Nanobody variants against Immunity protein 10 from Alloalcanivorax

Target sequence: MNATRVTFHARSVVLDHPEGFCYLLGFADDPENPERYLVLQRDFEALEAVEEAPGYYLEWCDPEHGGWGGVDTVTQTADALTLTFEAAVGEMLGLRCLTITFDAGGVDDATLSARLERMFRDCGVRLSLL

Starting binder, numbered sequentially along its chain: QVQLVESGGGLVQAGGSLRLSCAASGFISRANIMHWYRQAPGKEREWVAAISLASGRTHYADSVKGRFTISRDNAKNTVYLQMNSLKPEDTAVYYCNVNDFRFTGENEDYWGQGTQVTVSA

Predicted structure:
Amino acid sequence: MNATRVTFHARSVVLDHPEGFCYLLGFADDPENPERYLVLQRDFEALEAVEEAPGYYLEWCDPEHGGWGGVDTVTQTADALTLTFEAAVGEMLGLRCLTITFDAGGVDDATLSARLERMFRDCGVRLSLL
Amino acid sequence: QVQLVESGGGLVQAGGSLRLSCAASGFISRANIMHWYRQAPGKEREWVAAISLASGRTHYADSVKGRFTISRDNAKNTVYLQMNSLKPEDTAVYYCNVNDFRFTGENEDYWGQGTQVTVSA
């Protein structure tokens, strides 16, 4: 299979929404002038009962390249996070596999693992976390 | 740089309706929460409503619940405030606001110029 595979190094990792309205995870190559970034966002379960499926919002590099769901697998290692995407979403994003690397000590493994579990809970995503 | 421009204000009789618009530009991502605030002369600025641009989830101040509806059209980068059953006490300058999400870890607070809403008895 010839899939678009991207690796970028995240100099920014954001683990919480600053206003506390939802769950948020953000990864960007450059905190000041991002060219490559991934944002994941999900409403709290107990917040107003409107959100059904797909559970989480995903945005890759551009506000216009966003959608709901579509992550197939997530693998966490000590220094990287790798995501694969379902074919339809991967085609829309131009992305089948994304690897995000981190600075040494740049993100706490247990904290990231807990955030990922919360983000993808009950969404059919296959998780291999630390 | 985020820019916000409100429109749609005006004079309306009590019991009437008005729809405000806030055109936004310059966002890095749609992780933002957009807000409406209002300020009557001599009073503190008061939060009115909020909407998540991604999910469309809404929140309202008690004083406007059931009368005001916030909505968004992401294709137009615009947020709306539909105001029904207006009362003289709703008279204020209405401001659109975002605390713009940034990967620096420091979000930036932006305000529009405001649009005047006047509700006559």

All structures and binding outcomes here are computed predictions, not measurements.

1. Suppose the binder takes Arg57 to Asn in CDR2 and Phe103 to Leu in CDR3. What happens to binding? Prediction: probably little change, so the starting design remains the current lead. Asn57 trades a salt bridge to target Asp43 for a hydrogen bond. Leu103 keeps its backbone bond to target Ser12 but loses the ring's broad packing, a loss the outcome does not reflect.

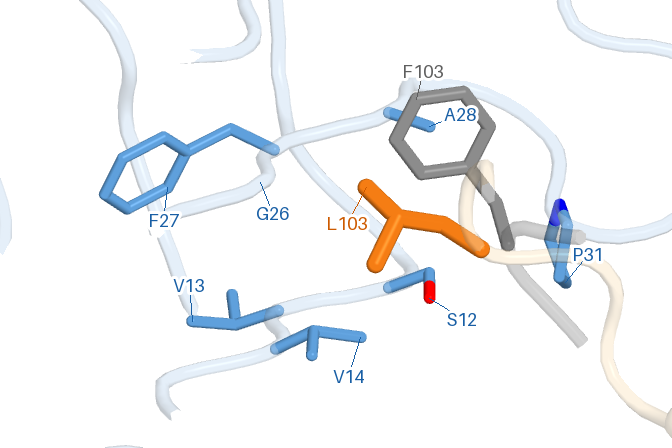
Phe103 to Leu near target Ser12, Ala28 and Pro31, with the old side chain gray, the new orange and target residues blue. Each close-up shows one of several predicted models, with close polar atoms joined by dashes; the text goes by what most predictions agree on, which may be fewer bonds.

2. Would Phe27 to Tyr, Ser29 to Val, Arg30 to Val and Ile33 to Thr, all in CDR1, hurt the binder's grip? Prediction: yes, severely, and the lead stands. Val30 loses arginine's packing on target Tyr57 and Pro63 and the backbone bond to Glu59. Thr33 keeps target Phe21 but loses His17. The shorter side chains probably leave this surface poorly covered.

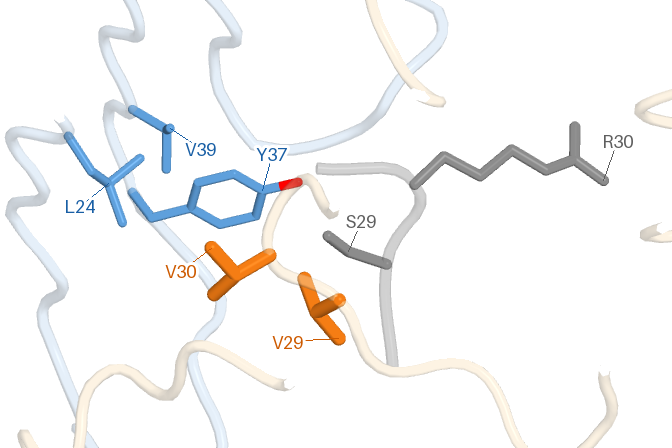
Arg30 to Val and Ser29 to Val near target Leu24, Tyr37 and Val39, with the old binder overlaid on the new pose.

3. Which way does affinity move with Ile28 to Leu in CDR1 and His59 to Trp in CDR2? Prediction: upward, and this variant becomes the current lead. Either residue at binder position 28 only grazes target Pro63. Trp59 rests on target Phe21 as histidine did, and its larger ring may cover that aromatic side chain better, though the swaps arrive together.

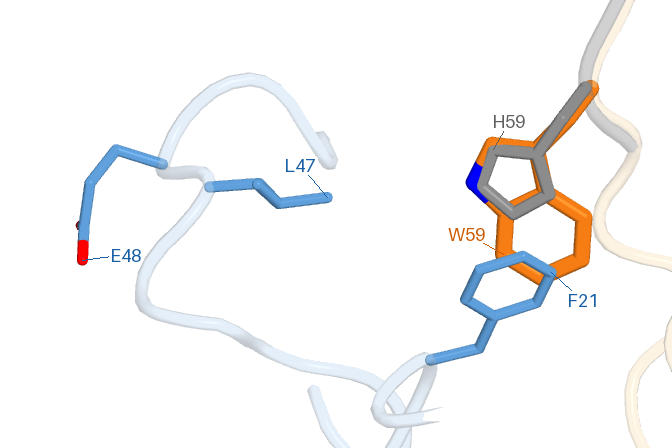
His59 to Trp beside target Phe21, Leu47 and Glu48.

4. Suppose CDR1 takes Arg30 to Asn and Ala31 to Trp. How does binding respond? Prediction: it likely weakens, so neither swap is kept. Trp31 gains packing on target Leu24, Val39 and Glu59 but loses the backbone bond to His17. Asn30 hydrogen-bonds to target Tyr57 but gives up Pro63, Glu59 and a salt bridge to Glu64. The added bulk apparently does not repay these losses.

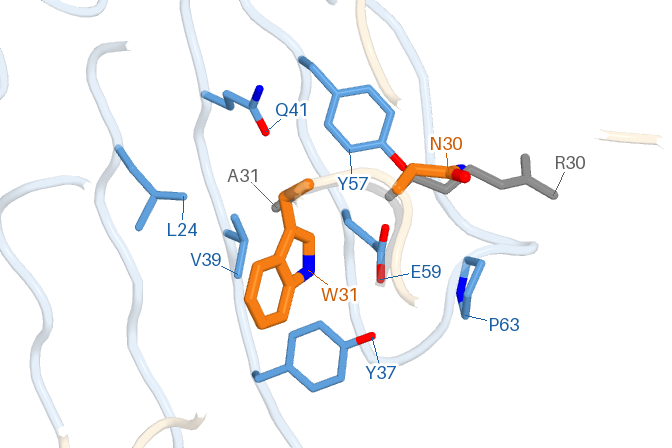
Ala31 to Trp and Arg30 to Asn among target Leu24, Val39, Tyr57 and Glu59.

5. Would Trp59 to His with Asn107 to Asp in CDR3 loosen the binder's hold? Prediction: yes, and the lead is unchanged. His59 still meets target Phe21, and Asp107 still meets target Pro18, so the contacts explain little. The smaller ring, or a new negative charge facing an acidic target, could be responsible.

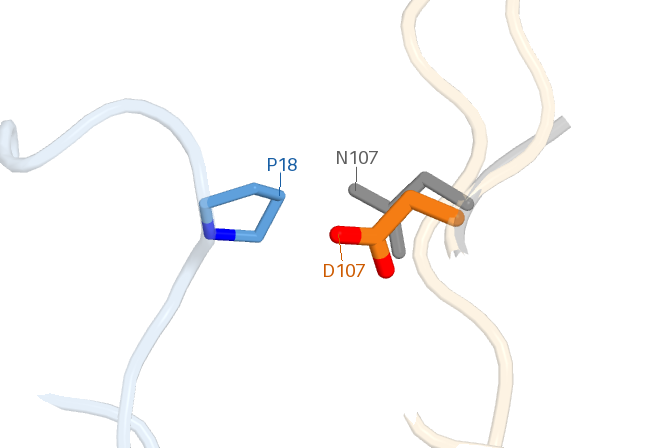
Asn107 to Asp beside target Pro18.

6. Where does affinity go with Ser55 to Arg in CDR2 and Phe103 to Leu? Prediction: downward, so both are dropped. Arg55 turns serine's hydrogen bond with target Asp43 into a salt bridge and still touches Trp68. Leu103 retains target Ala28, Tyr37 and Val39 but loses both prolines, Pro31 and Pro34, and the Ser12 bond. Since variant 1 tolerates leucine, crowding by Arg55 may contribute.

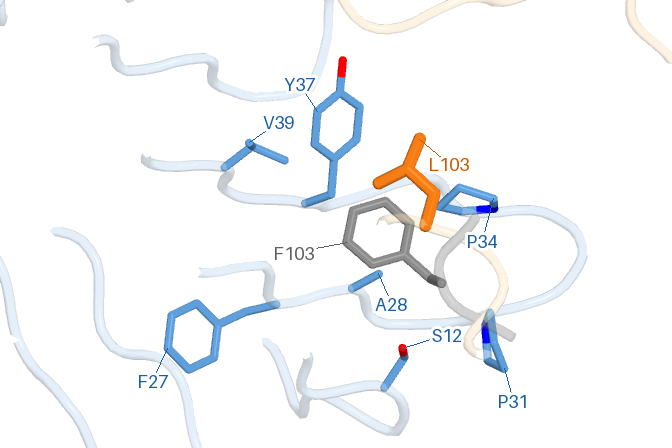
Phe103 to Leu among target Ser12, Ala28, Pro31, Tyr37 and Val39.

7. Suppose the binder receives Ala31 to Gly, Ser52 to Thr in CDR2 and Trp59 to Phe. What follows? Prediction: probably weaker binding, and the lead stays. Gly31 preserves the backbone bond to target His17, and Phe59 stays on target Phe21. Thr52, however, loses serine's hydrogen bond to target Gln41, perhaps because its extra methyl group misaligns the hydroxyl.

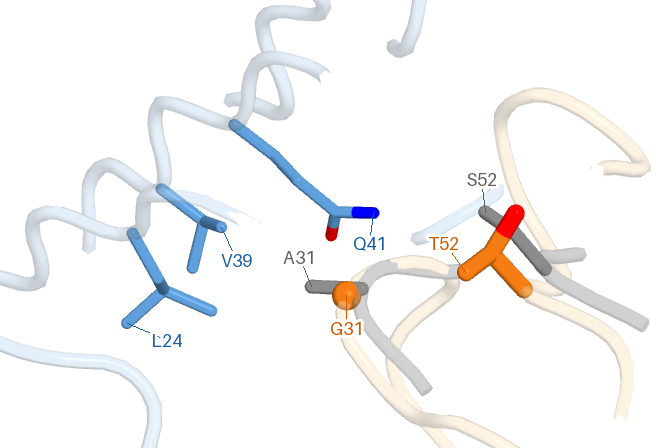
Ala31 to Gly and Ser52 to Thr near target Leu24, Val39 and Gln41.

8. Would Phe27 to Asn, with Phe101 to Tyr and Phe103 to Tyr in CDR3, hurt binding? Prediction: no, it improves, giving a new lead. Asn27 keeps target Pro63 but leaves Tyr37. Tyr101 moves from target Val14 and Leu24 toward His17 and Glu19, a polar setting that may suit its hydroxyl. Tyr103 keeps only target Pro31 and Pro34, while binder Arg102 gains a hydrogen bond to target Tyr37. No single swap can be credited.

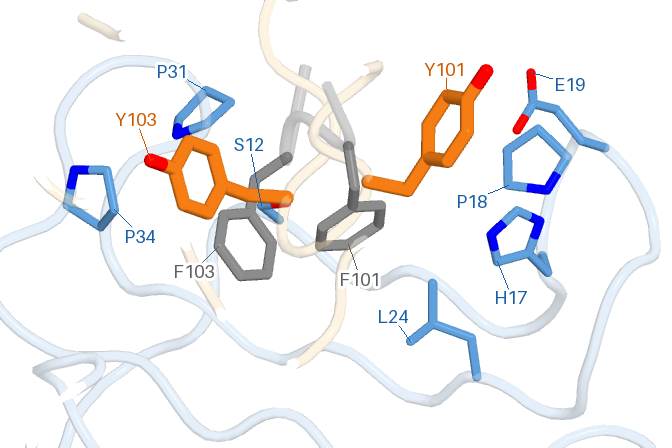
Phe103 to Tyr and Phe101 to Tyr with target His17, Pro18, Glu19, Pro31 and Pro34.

9. Which direction does affinity take with Asn27 to Phe, Asp100 to Pro in CDR3, Tyr101 to Phe and Tyr103 to Phe? Prediction: upward, and this becomes the current lead. The binder shifts, setting Phe27 on target Tyr37, Phe101 on target Pro34, and Phe103 on target Leu24, Tyr37 and Val39. Three swaps undo variant 8, so Pro100 alone accounts for the predicted gain over variant 3. It makes no lasting target contact, and may instead stiffen the loop or help by removing a negative charge.

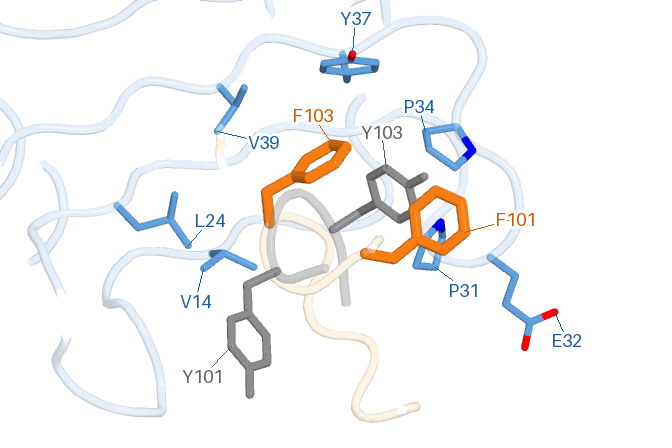
Tyr103 to Phe and Tyr101 to Phe near target Leu24, Pro34, Tyr37 and Val39.

10. Suppose Ala54 to Val in CDR2, Trp59 to His and Arg102 to Lys in CDR3 are introduced. What happens? Prediction: binding likely weakens sharply, and the lead holds. Val54 adds target Trp68 to its Tyr57 contact, but the binder repositions and His59 leaves target Phe21. Lys102 loses arginine's packing on target His17, Pro18 and Glu19, along with the Glu19 salt bridge, suggesting that positive charge alone is insufficient.

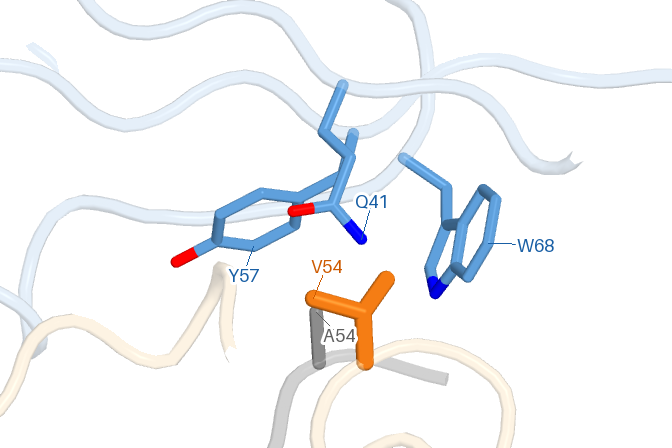
Ala54 to Val beside target Gln41, Tyr57 and Trp68.

11. Would Trp59 to His and Pro100 to Asp harm the grip? Prediction: yes, greatly, so neither is adopted. His59 still touches target Phe21 and Asp100 has no stable partner, but binder Phe101 leaves target Pro34 and binder Arg102 leaves target His17. This fits a loop-shaping role for proline. Only Leu28 now differs from the start, so it seems to offer little alone.

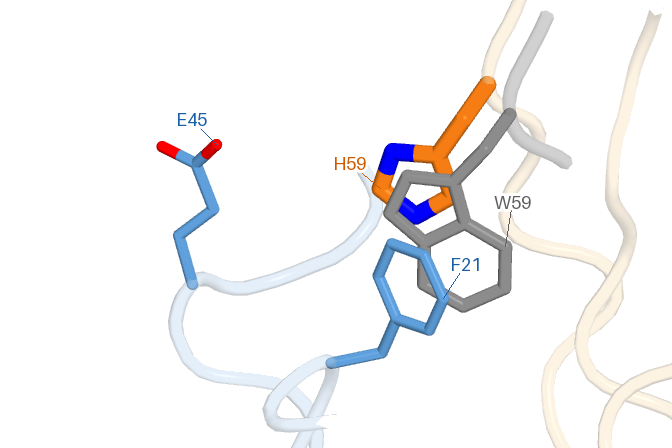
Trp59 to His near target Phe21 and Glu45.

12. How does affinity move with Leu28 to Ile, Trp59 to His and Arg102 to Ser? Prediction: steeply downward, leaving the lead in place. Ile28 only brushes the target, and His59 remains on target Phe21. Ser102 loses the hold on target His17, Pro18 and Glu19, probably because it lacks both reach and charge, and the binder settles differently.

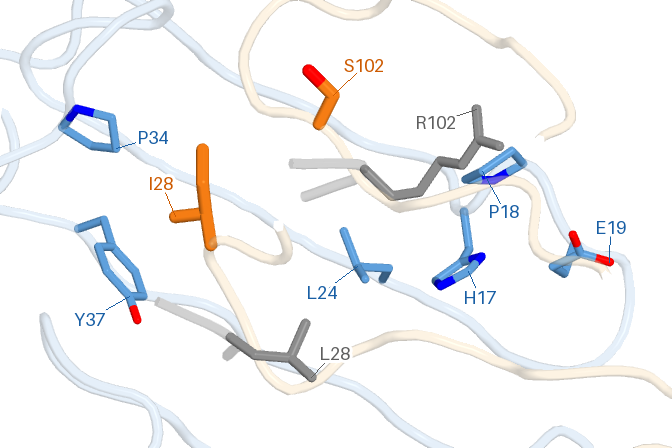
Arg102 to Ser and Leu28 to Ile with target His17, Pro18, Glu19 and Tyr37.

13. Suppose CDR2 takes Ser52 to Thr and Ser55 to Val. What becomes of binding? Prediction: it probably falls a long way, and both serines stay. Thr52 again loses the hydrogen bond to target Gln41. Val55 still touches target Trp68 but has no hydroxyl for Asp43, and binder Arg57 loses its salt bridge to target Glu45. This polar patch seems to suit small, unbranched hydrogen bonders.

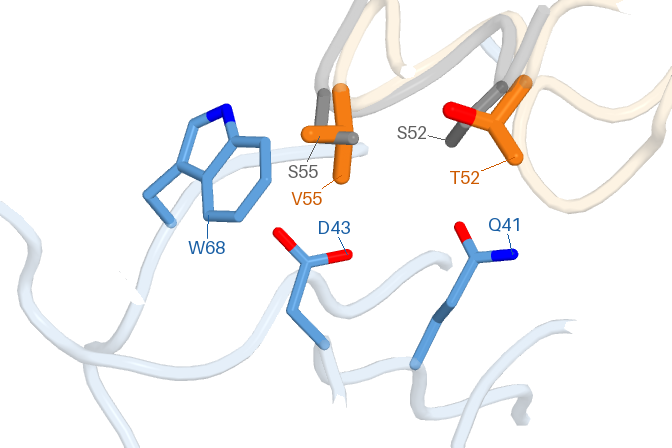
Ser55 to Val and Ser52 to Thr near target Gln41, Asp43 and Trp68.

14. Would Ser29 to Gly in CDR1 and Gly105 to Glu in CDR3 impair binding? Prediction: yes, badly, so the lead is retained. Gly29 lacks the hydroxyl that bonded to target Glu59, and neighboring binder Phe27 loses target Tyr37. Glu105 finds no lasting partner where glycine skimmed target Val14, and may restrict the loop's shape.

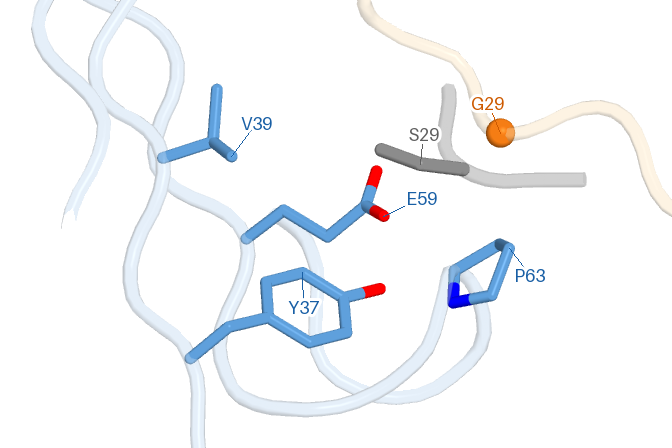
Ser29 to Gly near target Tyr37, Glu59 and Pro63.

15. Which way does affinity go with Ile33 to Trp and, in CDR3, Phe101 to Ile, Arg102 to Leu and Glu106 to Leu? Prediction: far downward, and none is kept. Trp33 adds target His17, Ile101 trades target Pro34 for Pro18 and Leu24, and Leu106 removes a like-charge pairing with target Glu32. But Leu102 cannot form the salt bridge to target Glu19, and binder Thr104 loses its backbone bond to target Ser12. These losses may outweigh the extra nonpolar packing.

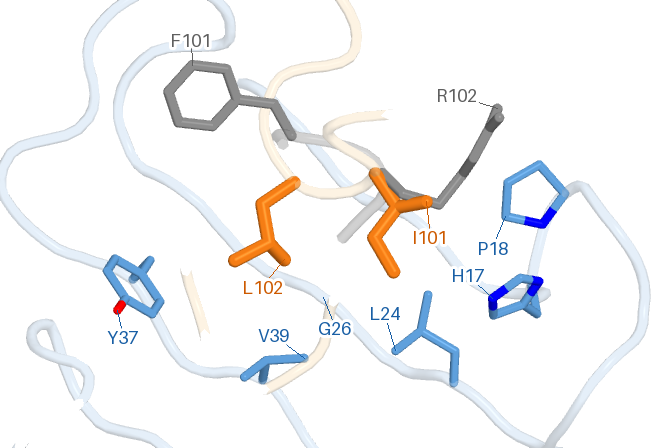
Arg102 to Leu and Phe101 to Ile near target His17, Pro18 and Leu24, with the old binder overlaid on the new pose.

16. Suppose the binder takes Ala54 to Lys, Ser55 to Arg and Arg102 to Ser. What is the effect? Prediction: likely much weaker binding, so the lead is unchanged. Lys54 packs against target Tyr57 and Trp68, and Arg55 exchanges target Asp43 for a salt bridge to Glu52. Ser102 again gives up target Glu19. The binder moves and sheds CDR1 contacts, which the new salt bridge apparently cannot offset.

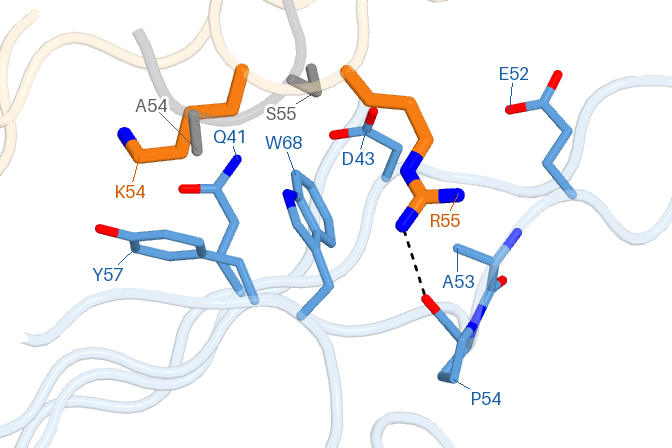
Ser55 to Arg and Ala54 to Lys among target Asp43, Glu52, Tyr57 and Trp68.

Variant 9 is the best overall and is predicted to bind far better than the start, with a confidently modelled interface. Its net swaps are Ile28 to Leu, His59 to Trp and Asp100 to Pro.

Final sequence: QVQLVESGGGLVQAGGSLRLSCAASGFLSRANIMHWYRQAPGKEREWVAAISLASGRTWYADSVKGRFTISRDNAKNTVYLQMNSLKPEDTAVYYCNVNPFRFTGENEDYWGQGTQVTVSA

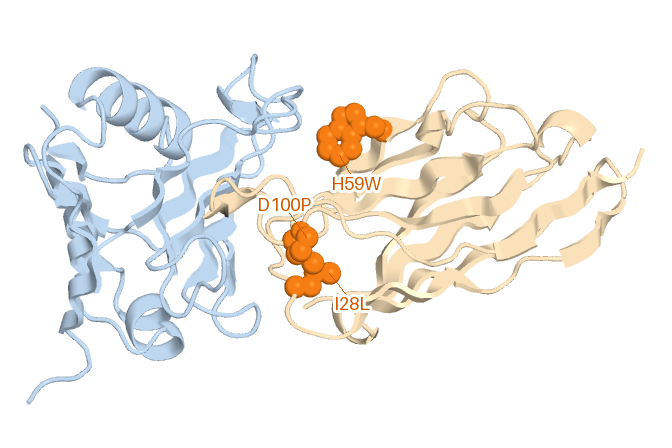
The final complex, with the target pale blue, the binder pale orange and side chains that differ from the start as orange spheres.

What does this target want? The predictions favor tryptophan at binder position 59 over target Phe21, and proline at 100, probably to shape CDR3. With that proline, aromatic rings at binder positions 27, 101 and 103 cover the target's Leu24, Pro34, Tyr37 and Val39. Long arginines at binder position 102, against target His17 to Glu19, and at 30, against target Tyr57 and Pro63, are also favored. Serines at binder positions 29, 52 and 55 supply hydrogen bonds to target Glu59, Gln41 and Asp43.

The predictions argue against enlarging binder positions 52, 54 and 55, shrinking Trp59, replacing Arg30 or Arg102, and adding acidic residues to CDR3. Most of these preferences rest on combined swaps, so the contribution of each position remains an inference.